The target is a rhodanese-like domain-containing protein from Dehalococcoidia.

Target sequence: MDNYDIPKITSKELKEALDAGKEFVIIDNRPPAQYREEHIPGAINIHLNTTGDPFERQLTFMSLPADKPVVVYCDCSDESGSLQMASEIRNYRYEIKDVSALILGISQWKGLGYPVAQSES

Starting nanobody, numbered sequentially rather than by an antibody scheme: QVQLQESGGGLVQAGGSLRLSCAASGRTDLIKVMAWFRQTPGKEREFVAAIVRSNSSTLYADSVKGRLTISRGNAKNTVSLQMNVLKPDDTAVYYCAALIQLPGEVRLYWGQGTQVTVSS

Backbone model:
Amino acid sequence: MDNYDIPKITSKELKEALDAGKEFVIIDNRPPAQYREEHIPGAINIHLNTTGDPFERQLTFMSLPADKPVVVYCDCSDESGSLQMASEIRNYRYEIKDVSALILGISQWKGLGYPVAQSES
Amino acid sequence: QVQLQESGGGLVQAGGSLRLSCAASGRTDLIKVMAWFRQTPGKEREFVAAIVRSNSSTLYADSVKGRLTISRGNAKNTVSLQMNVLKPDDTAVYYCAALIQLPGEVRLYWGQGTQVTVSS
């Protein structure tokens, strides 16, 4: 996959946009246990770094809303996992204009003191 | 724990029509997407069509767009694939698939498949 063209945004940019009422599909690409423990409020979990079934991934991306920007995050320092998933989403869903990766993932979000949520079991 | 059963496959002449059906049972309350895939011997399984449960949005592979239609079936938790203007290239085993969305997790379940054969 070629992820050179995927834009990145900061946690501050995302938080400001959310506070201004802009809606996002926020994707947490981390393993489910980490997602359940804490995640950006409103995020859904789609874990990229397993040997996952390509059809499972394909259908998952097909189920995403078409009318909202997408931001993908992980906890990796170079955004490699989130960039890869963002590239996949753009390939399956070319009609979604804004697909981006969150710089420094949930670590930056937490470091700025922004709230996190927990998943109900 | 979703089980899927396809039906409606068979032999049809080119230009003809078939209607496939897929019934889901088990934890069907968690199904987010139902879909059809197909596979010919020696080739990779390929996407055909999907329907999103929450809003009935549909998606199609380019090769079938305009000829094949996925829709919700008459029975609860059933989807249909109406296949019109069939071509020999549509010959394949057709598989029903269901994507189950849990908090933080997805799972994909497959049916056993139904054969569609389009004779020239």

Every structure and every change in binding described here comes from computation, not measurement.

## Design 1: L108M

The L108M variant is predicted to bind more weakly than the starting nanobody, which remains the incumbent. L108, in the binder's CDR3, lies against target F55 and E56, and its backbone hydrogen-bonds to E56. With methionine there, the complex cannot be modelled reliably. Methionine is hydrophobic too, so the site may depend on leucine's branched, less flexible shape.

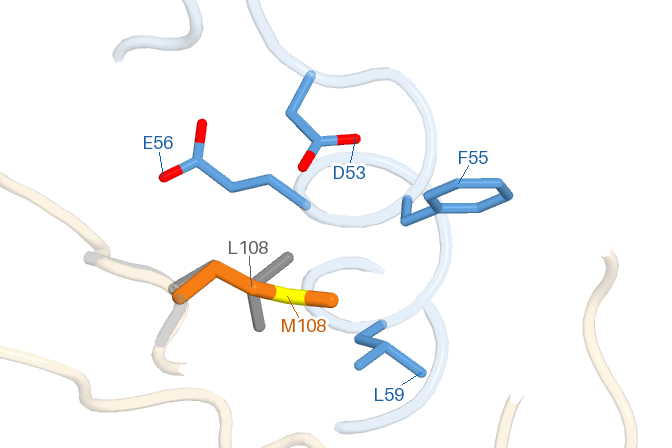
L108M beside target D53, F55, E56 and L59, with the old side chain gray, the new one orange and target residues blue. Throughout, dashed lines are the polar contacts of just the one model drawn; some don't hold up in repeat predictions, and the text doesn't count them.

## Design 2: V33Y+A50I+V106K

Predicted affinity after V33Y+A50I+V106K turns out far lower. In the incumbent, V33 in CDR1 rests on target S63, A50 in CDR2 grazes target L59, and V106 in CDR3 just reaches target E56 and T60. The variant has no dependable placement. Larger side chains at 33 and 50 could crowd the target helix, but their effect cannot be separated from the lysine's.

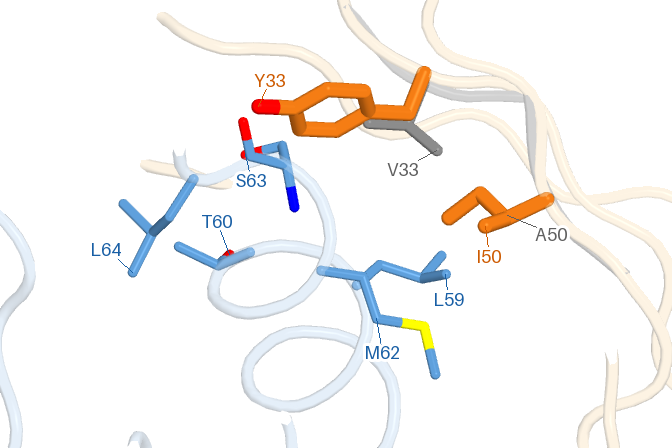
V33Y+A50I laid onto the earlier design's pose, near target L59, T60, M62 and S63.

## Design 3: L108S

The L108S variant is expected to lose a great deal of affinity, and its position on the target becomes uncertain. Serine could in principle keep the backbone hydrogen bond to target E56, but it is too short and polar to cover target F55 as leucine does. That suggests the side chain itself matters.

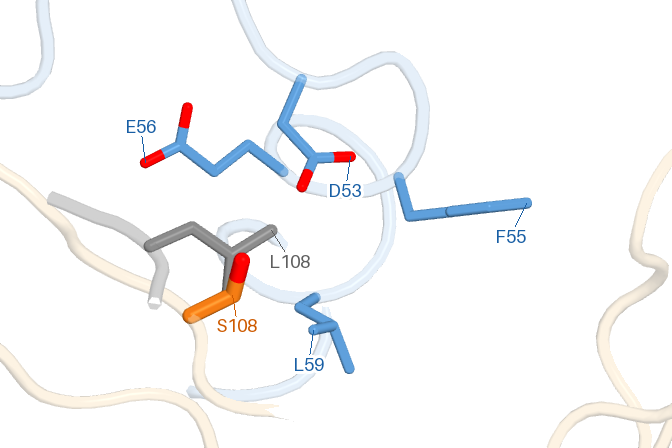
L108S with target D53, F55, E56 and L59.

## Design 4: A35L+G104Y+L108N

According to the structural model, A35L+G104Y+L108N sharply decreases binding. The incumbent's A35, in CDR1, sits against target L59, while G104 in CDR3 skims target P32, Y35 and N45. No trustworthy complex emerges for the variant. Enlarging either small residue could cause crowding, and asparagine takes hydrophobic surface away from target F55, so any of the edits could be responsible.

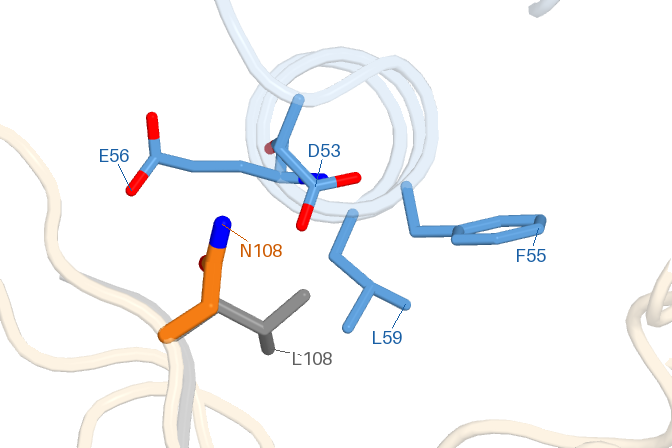
L108N laid onto the earlier design's pose, beside target D53, F55, E56 and L59.

## Design 5: L59A+V106I+R107Y

Basically, L59A+V106I+R107Y leaves predicted binding where it is, and the edits are not kept. The binder's own L59, in CDR2, contacts target M62, and alanine still does. I106 settles against target L48, E56 and T60, a fuller contact than valine makes, while Y107 only brushes target E56, as the arginine does. Meanwhile, binder L108 loses its backbone hydrogen bond to E56. The gains and losses may simply cancel.

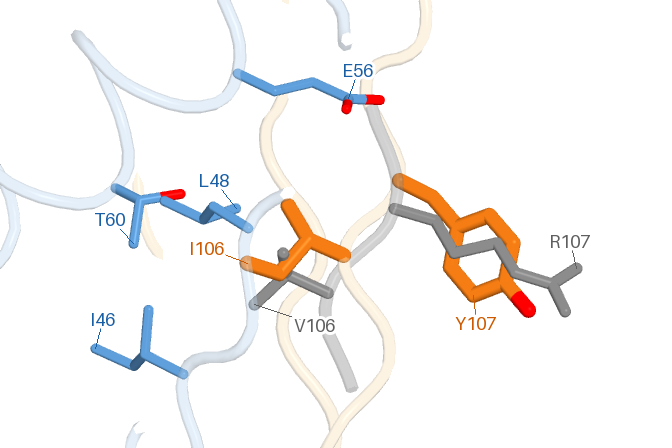
V106I+R107Y with target I46, L48, E56 and T60.

## Design 6: A35F

For the A35F variant, we'd expect binding to be much weaker than the incumbent's. Alanine's methyl group already meets target L59, so there is probably no room for a phenyl ring. The variant cannot be placed with confidence, which leaves the clash an inference, but this time the loss belongs to position 35 alone.

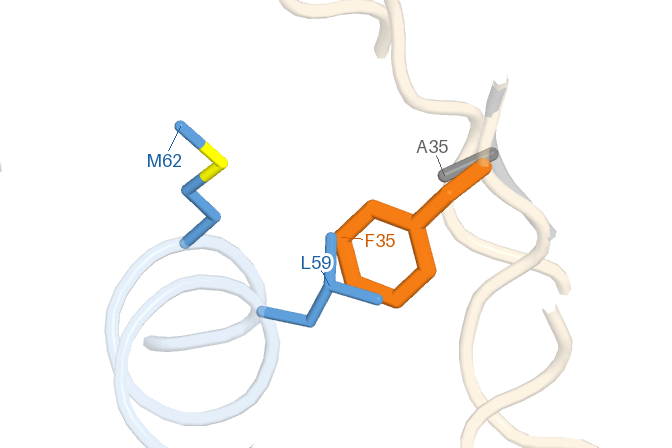
A35F laid onto the earlier design's pose, next to target L59 and M62.

## Design 7: L108E

The L108E variant is predicted to show far weaker binding than the incumbent, with no well-defined bound arrangement. Glutamate would replace leucine's hydrophobic contact with target F55 and bring a negative charge near target D53 and E56. Repulsion may contribute, but uncharged methionine and serine also fare poorly, so the common cause is more likely the loss of leucine's fit.

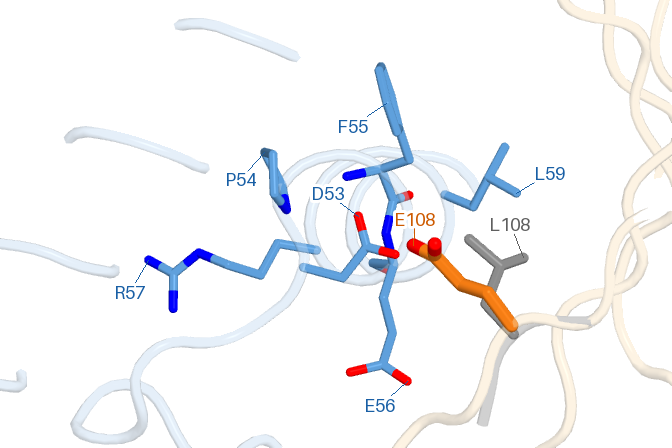
L108E laid onto the earlier design's pose, among target D53, F55, E56, R57 and L59.

## Design 8: P103M

Computed affinity following P103M turns out much higher, and this design becomes the incumbent. The CDR3 proline has no persistent contact with the target, and methionine only grazes target Y35, S119 and E120.

The more telling changes are elsewhere. Binder G104 gains a backbone-to-backbone hydrogen bond with N45 on a target strand, binder V52 meets target M62, and binder L99 meets target E56. Framework F47 gives up target Q58 and M62. Proline restricts the backbone, so replacing it plausibly lets the loop settle against the strand, which may matter more than anything methionine touches.

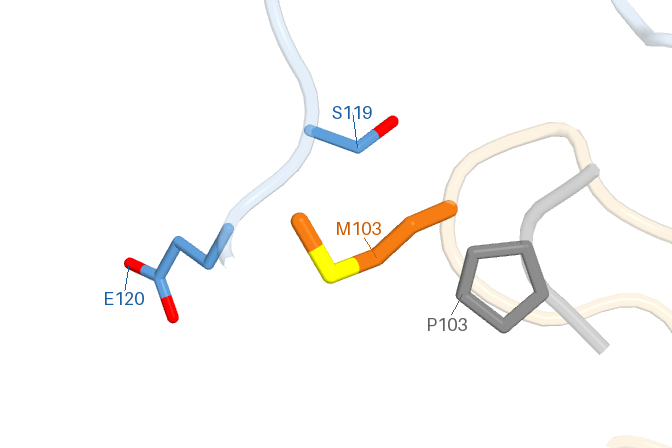
P103M with target S119 and E120.

## Design 9: V33I+R107K

The V33I+R107K variant is expected to lose affinity relative to the new incumbent. I33 keeps valine's contacts with target L59 and S63 and adds M62, while position 107 stays marginal at target E56. Around target M62, binder A50 and V52 lose contact and F47 regains it. Binder E105 also trades target Y35 for P32. The larger isoleucine may nudge the binder out of its seat, though the lysine could share the blame.

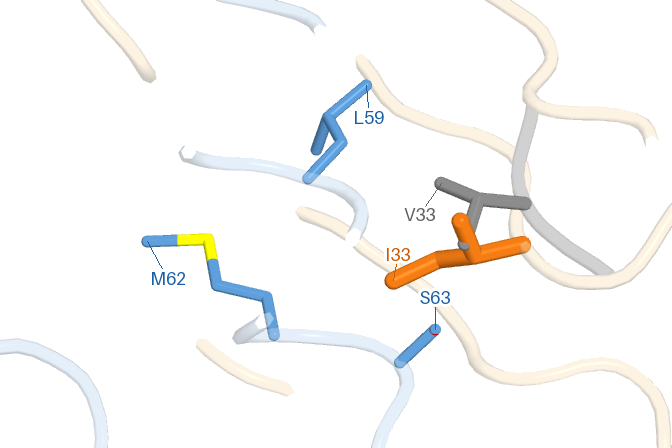
V33I with target L59, M62 and S63.

## Design 10: E105G+R107G+L108F

In the model, E105G+R107G+L108F greatly decreases binding. The incumbent's E105, in CDR3, lies against target Y35 and R36 and forms a salt bridge with R36, which glycine cannot do. R107 has little contact to lose, but the new glycines probably loosen the loop, and the sensitive L108 is replaced as well. Without a reliable structure for the variant, these remain possibilities.

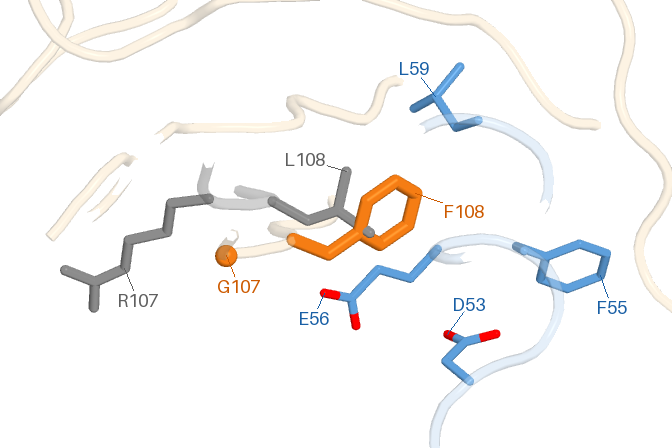
R107G+L108F with target D53, F55, E56 and L59.

## Design 11: L99Y+G104R

Basically, L99Y+G104R pushes predicted binding steeply downward. In the incumbent's CDR3, L99 nestles among target E56, L59 and T60, and G104 makes the backbone bond to target N45. Where the variant would sit is unclear. Tyrosine may be too large for the space against the helix, and arginine may prevent the close approach that glycine allows.

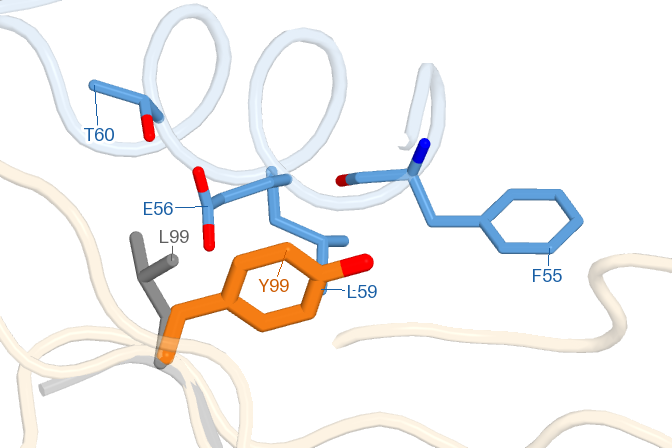
L99Y laid onto the earlier design's pose, with target F55, E56, L59 and T60.

## Design 12: T28F+V52L+V106F

For T28F+V52L+V106F, we'd expect stronger binding than the incumbent's, and all three edits are carried forward with P103M. Where V106 only skims target N45, E56 and T60, F106 lies against target I44 and T60, spanning strand and helix. Position 28 in CDR1 has no lasting contact before or after, and L52 in CDR2 keeps target S63 but lets go of M62. Binder V33 also loses target L59, and binder L99 loses target E56. The ring at 106 is the likeliest source of the gain, although it is not tested alone.

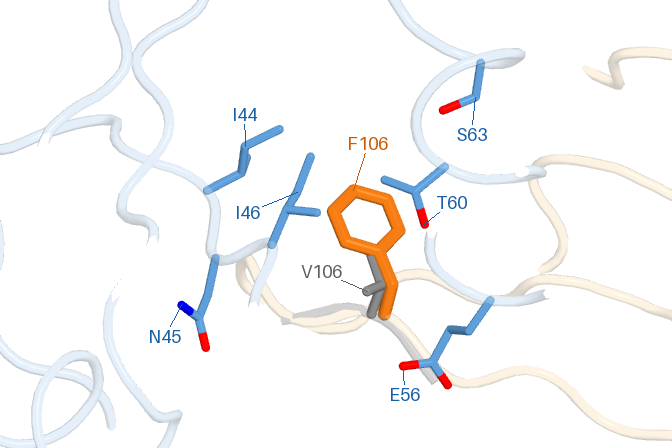
V106F with target I44, N45, I46, E56 and T60.

## Design 13: L59V+E105S+L108F

The L59V+E105S+L108F variant is predicted to bind far more weakly than the incumbent. Binder V59 still reaches target M62. S105, however, loses the salt bridge to target R36 and makes only glancing contact with Y35 and N45. F108 stays against target E56 and L59 but loses F55 and the backbone hydrogen bond to E56. The CDR3 edits are the natural suspects, in unknown proportion.

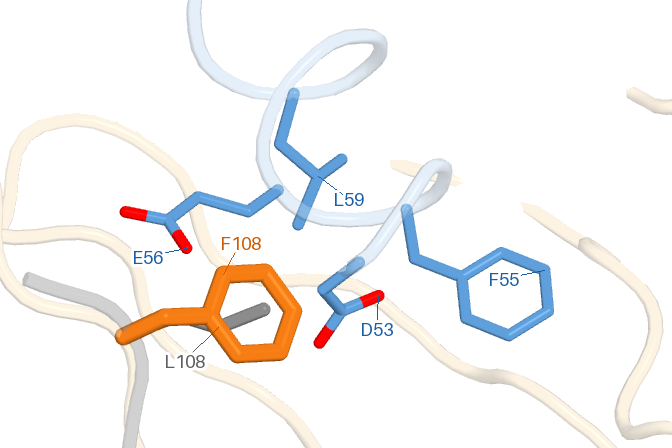
L108F with target D53, F55, E56 and L59.

## Design 14: L52W+F106T

Modelled affinity following L52W+F106T turns out much lower. W52 contacts target M62 as well as S63, and T106 leaves target I44 and T60 to rest against E56 and hydrogen-bond to it. Elsewhere, binder V33 loses target S63, M103 loses target E120, and G104 loses its backbone bond to target N45. The new hydrogen bond apparently does not make up for the disturbed fit, which either edit could cause.

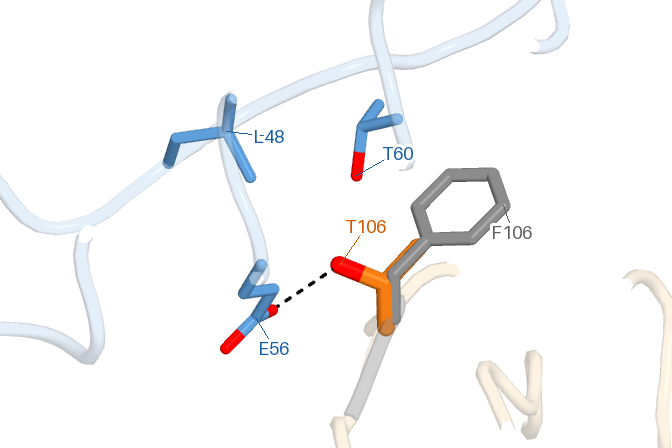
F106T, with the old binder laid onto the new pose, near target L48, E56 and T60.

## Design 15: N55D+Q101M

The N55D+Q101M variant is expected to gain affinity, and it becomes the incumbent. Binder position 55, in CDR2, makes no sustained contact as either residue, and position 101 in CDR3 only brushes target I44 before and after. Methionine may suit that hydrophobic neighbour better than glutamine does, but the contacts do not explain the gain.

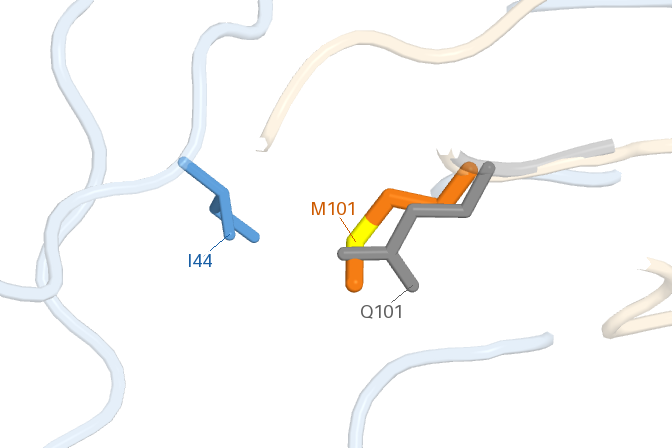
Q101M beside target I44.

## Design 16: L52V+M103R+L108F

According to the model, L52V+M103R+L108F decreases binding, so the incumbent stands. V52 makes fuller contact with target M62, and binder M101 closes in on target I44. Against that, R103 gives up methionine's contact with target E120 and merely grazes Y35 and S119, forming no salt bridge. F108 again loses target F55 and the backbone bond to E56. That repetition casts suspicion on phenylalanine, though it always comes with other edits.

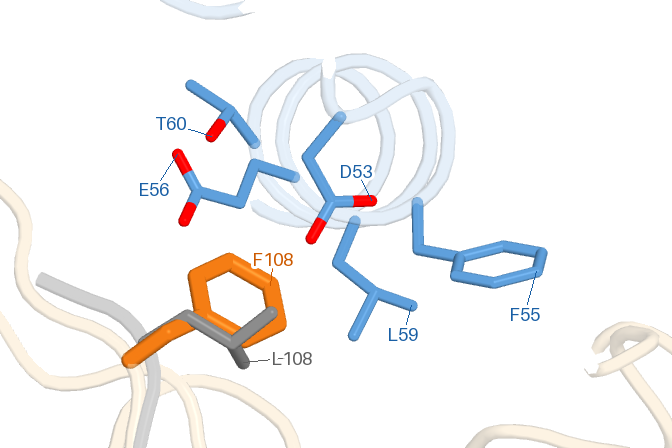
L108F with target D53, F55, E56, L59 and T60.

## What the target wants

The best design overall is design 15, which carries T28F+V52L+N55D+Q101M+P103M+V106F. It is predicted to bind far better than the starting nanobody, through a confidently modelled interface.

Final sequence: QVQLQESGGGLVQAGGSLRLSCAASGRFDLIKVMAWFRQTPGKEREFVAAILRSDSSTLYADSVKGRLTISRGNAKNTVSLQMNVLKPDDTAVYYCAALIMLMGEFRLYWGQGTQVTVSS

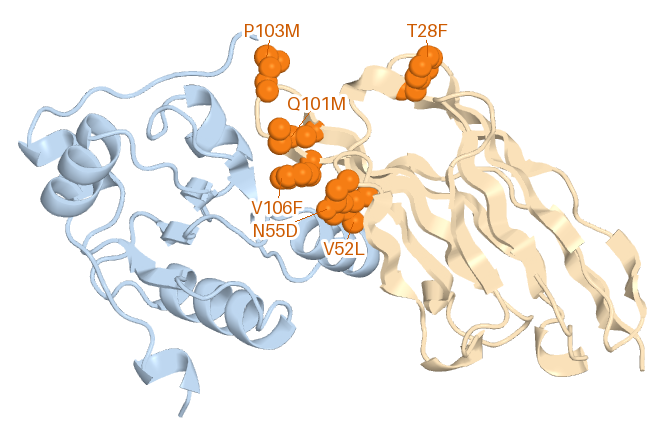
The whole final complex, with the target pale blue, the binder pale orange and the side chains that differ from the start as orange spheres.

The predictions favor a snug, largely hydrophobic surface against the target's helical stretch from F55 to S63. Framework F37, R45 and W110, which are never edited, join L108 around target F55. Binder A35, F37, L99 and L108 surround target L59, while binder V33 meets target S63 and binder L59 meets target M62. Single edits give the clearest support for leucine at 108 and a small residue at 35. The case for keeping V33 and L99 rests on combined edits.

In the rest of CDR3, the predictions favor methionine over proline at 103, the only gain traced to a single edit. With less certainty, they favor glycine at 104 for the backbone bond to target N45, glutamate at 105 for the salt bridge to target R36, and phenylalanine at 106, which in the final complex covers target I44, I46 and T60. They argue against polar or charged residues at 108, and even other hydrophobic ones such as methionine, as well as added bulk at 35 and probably at 33, 99 and 104.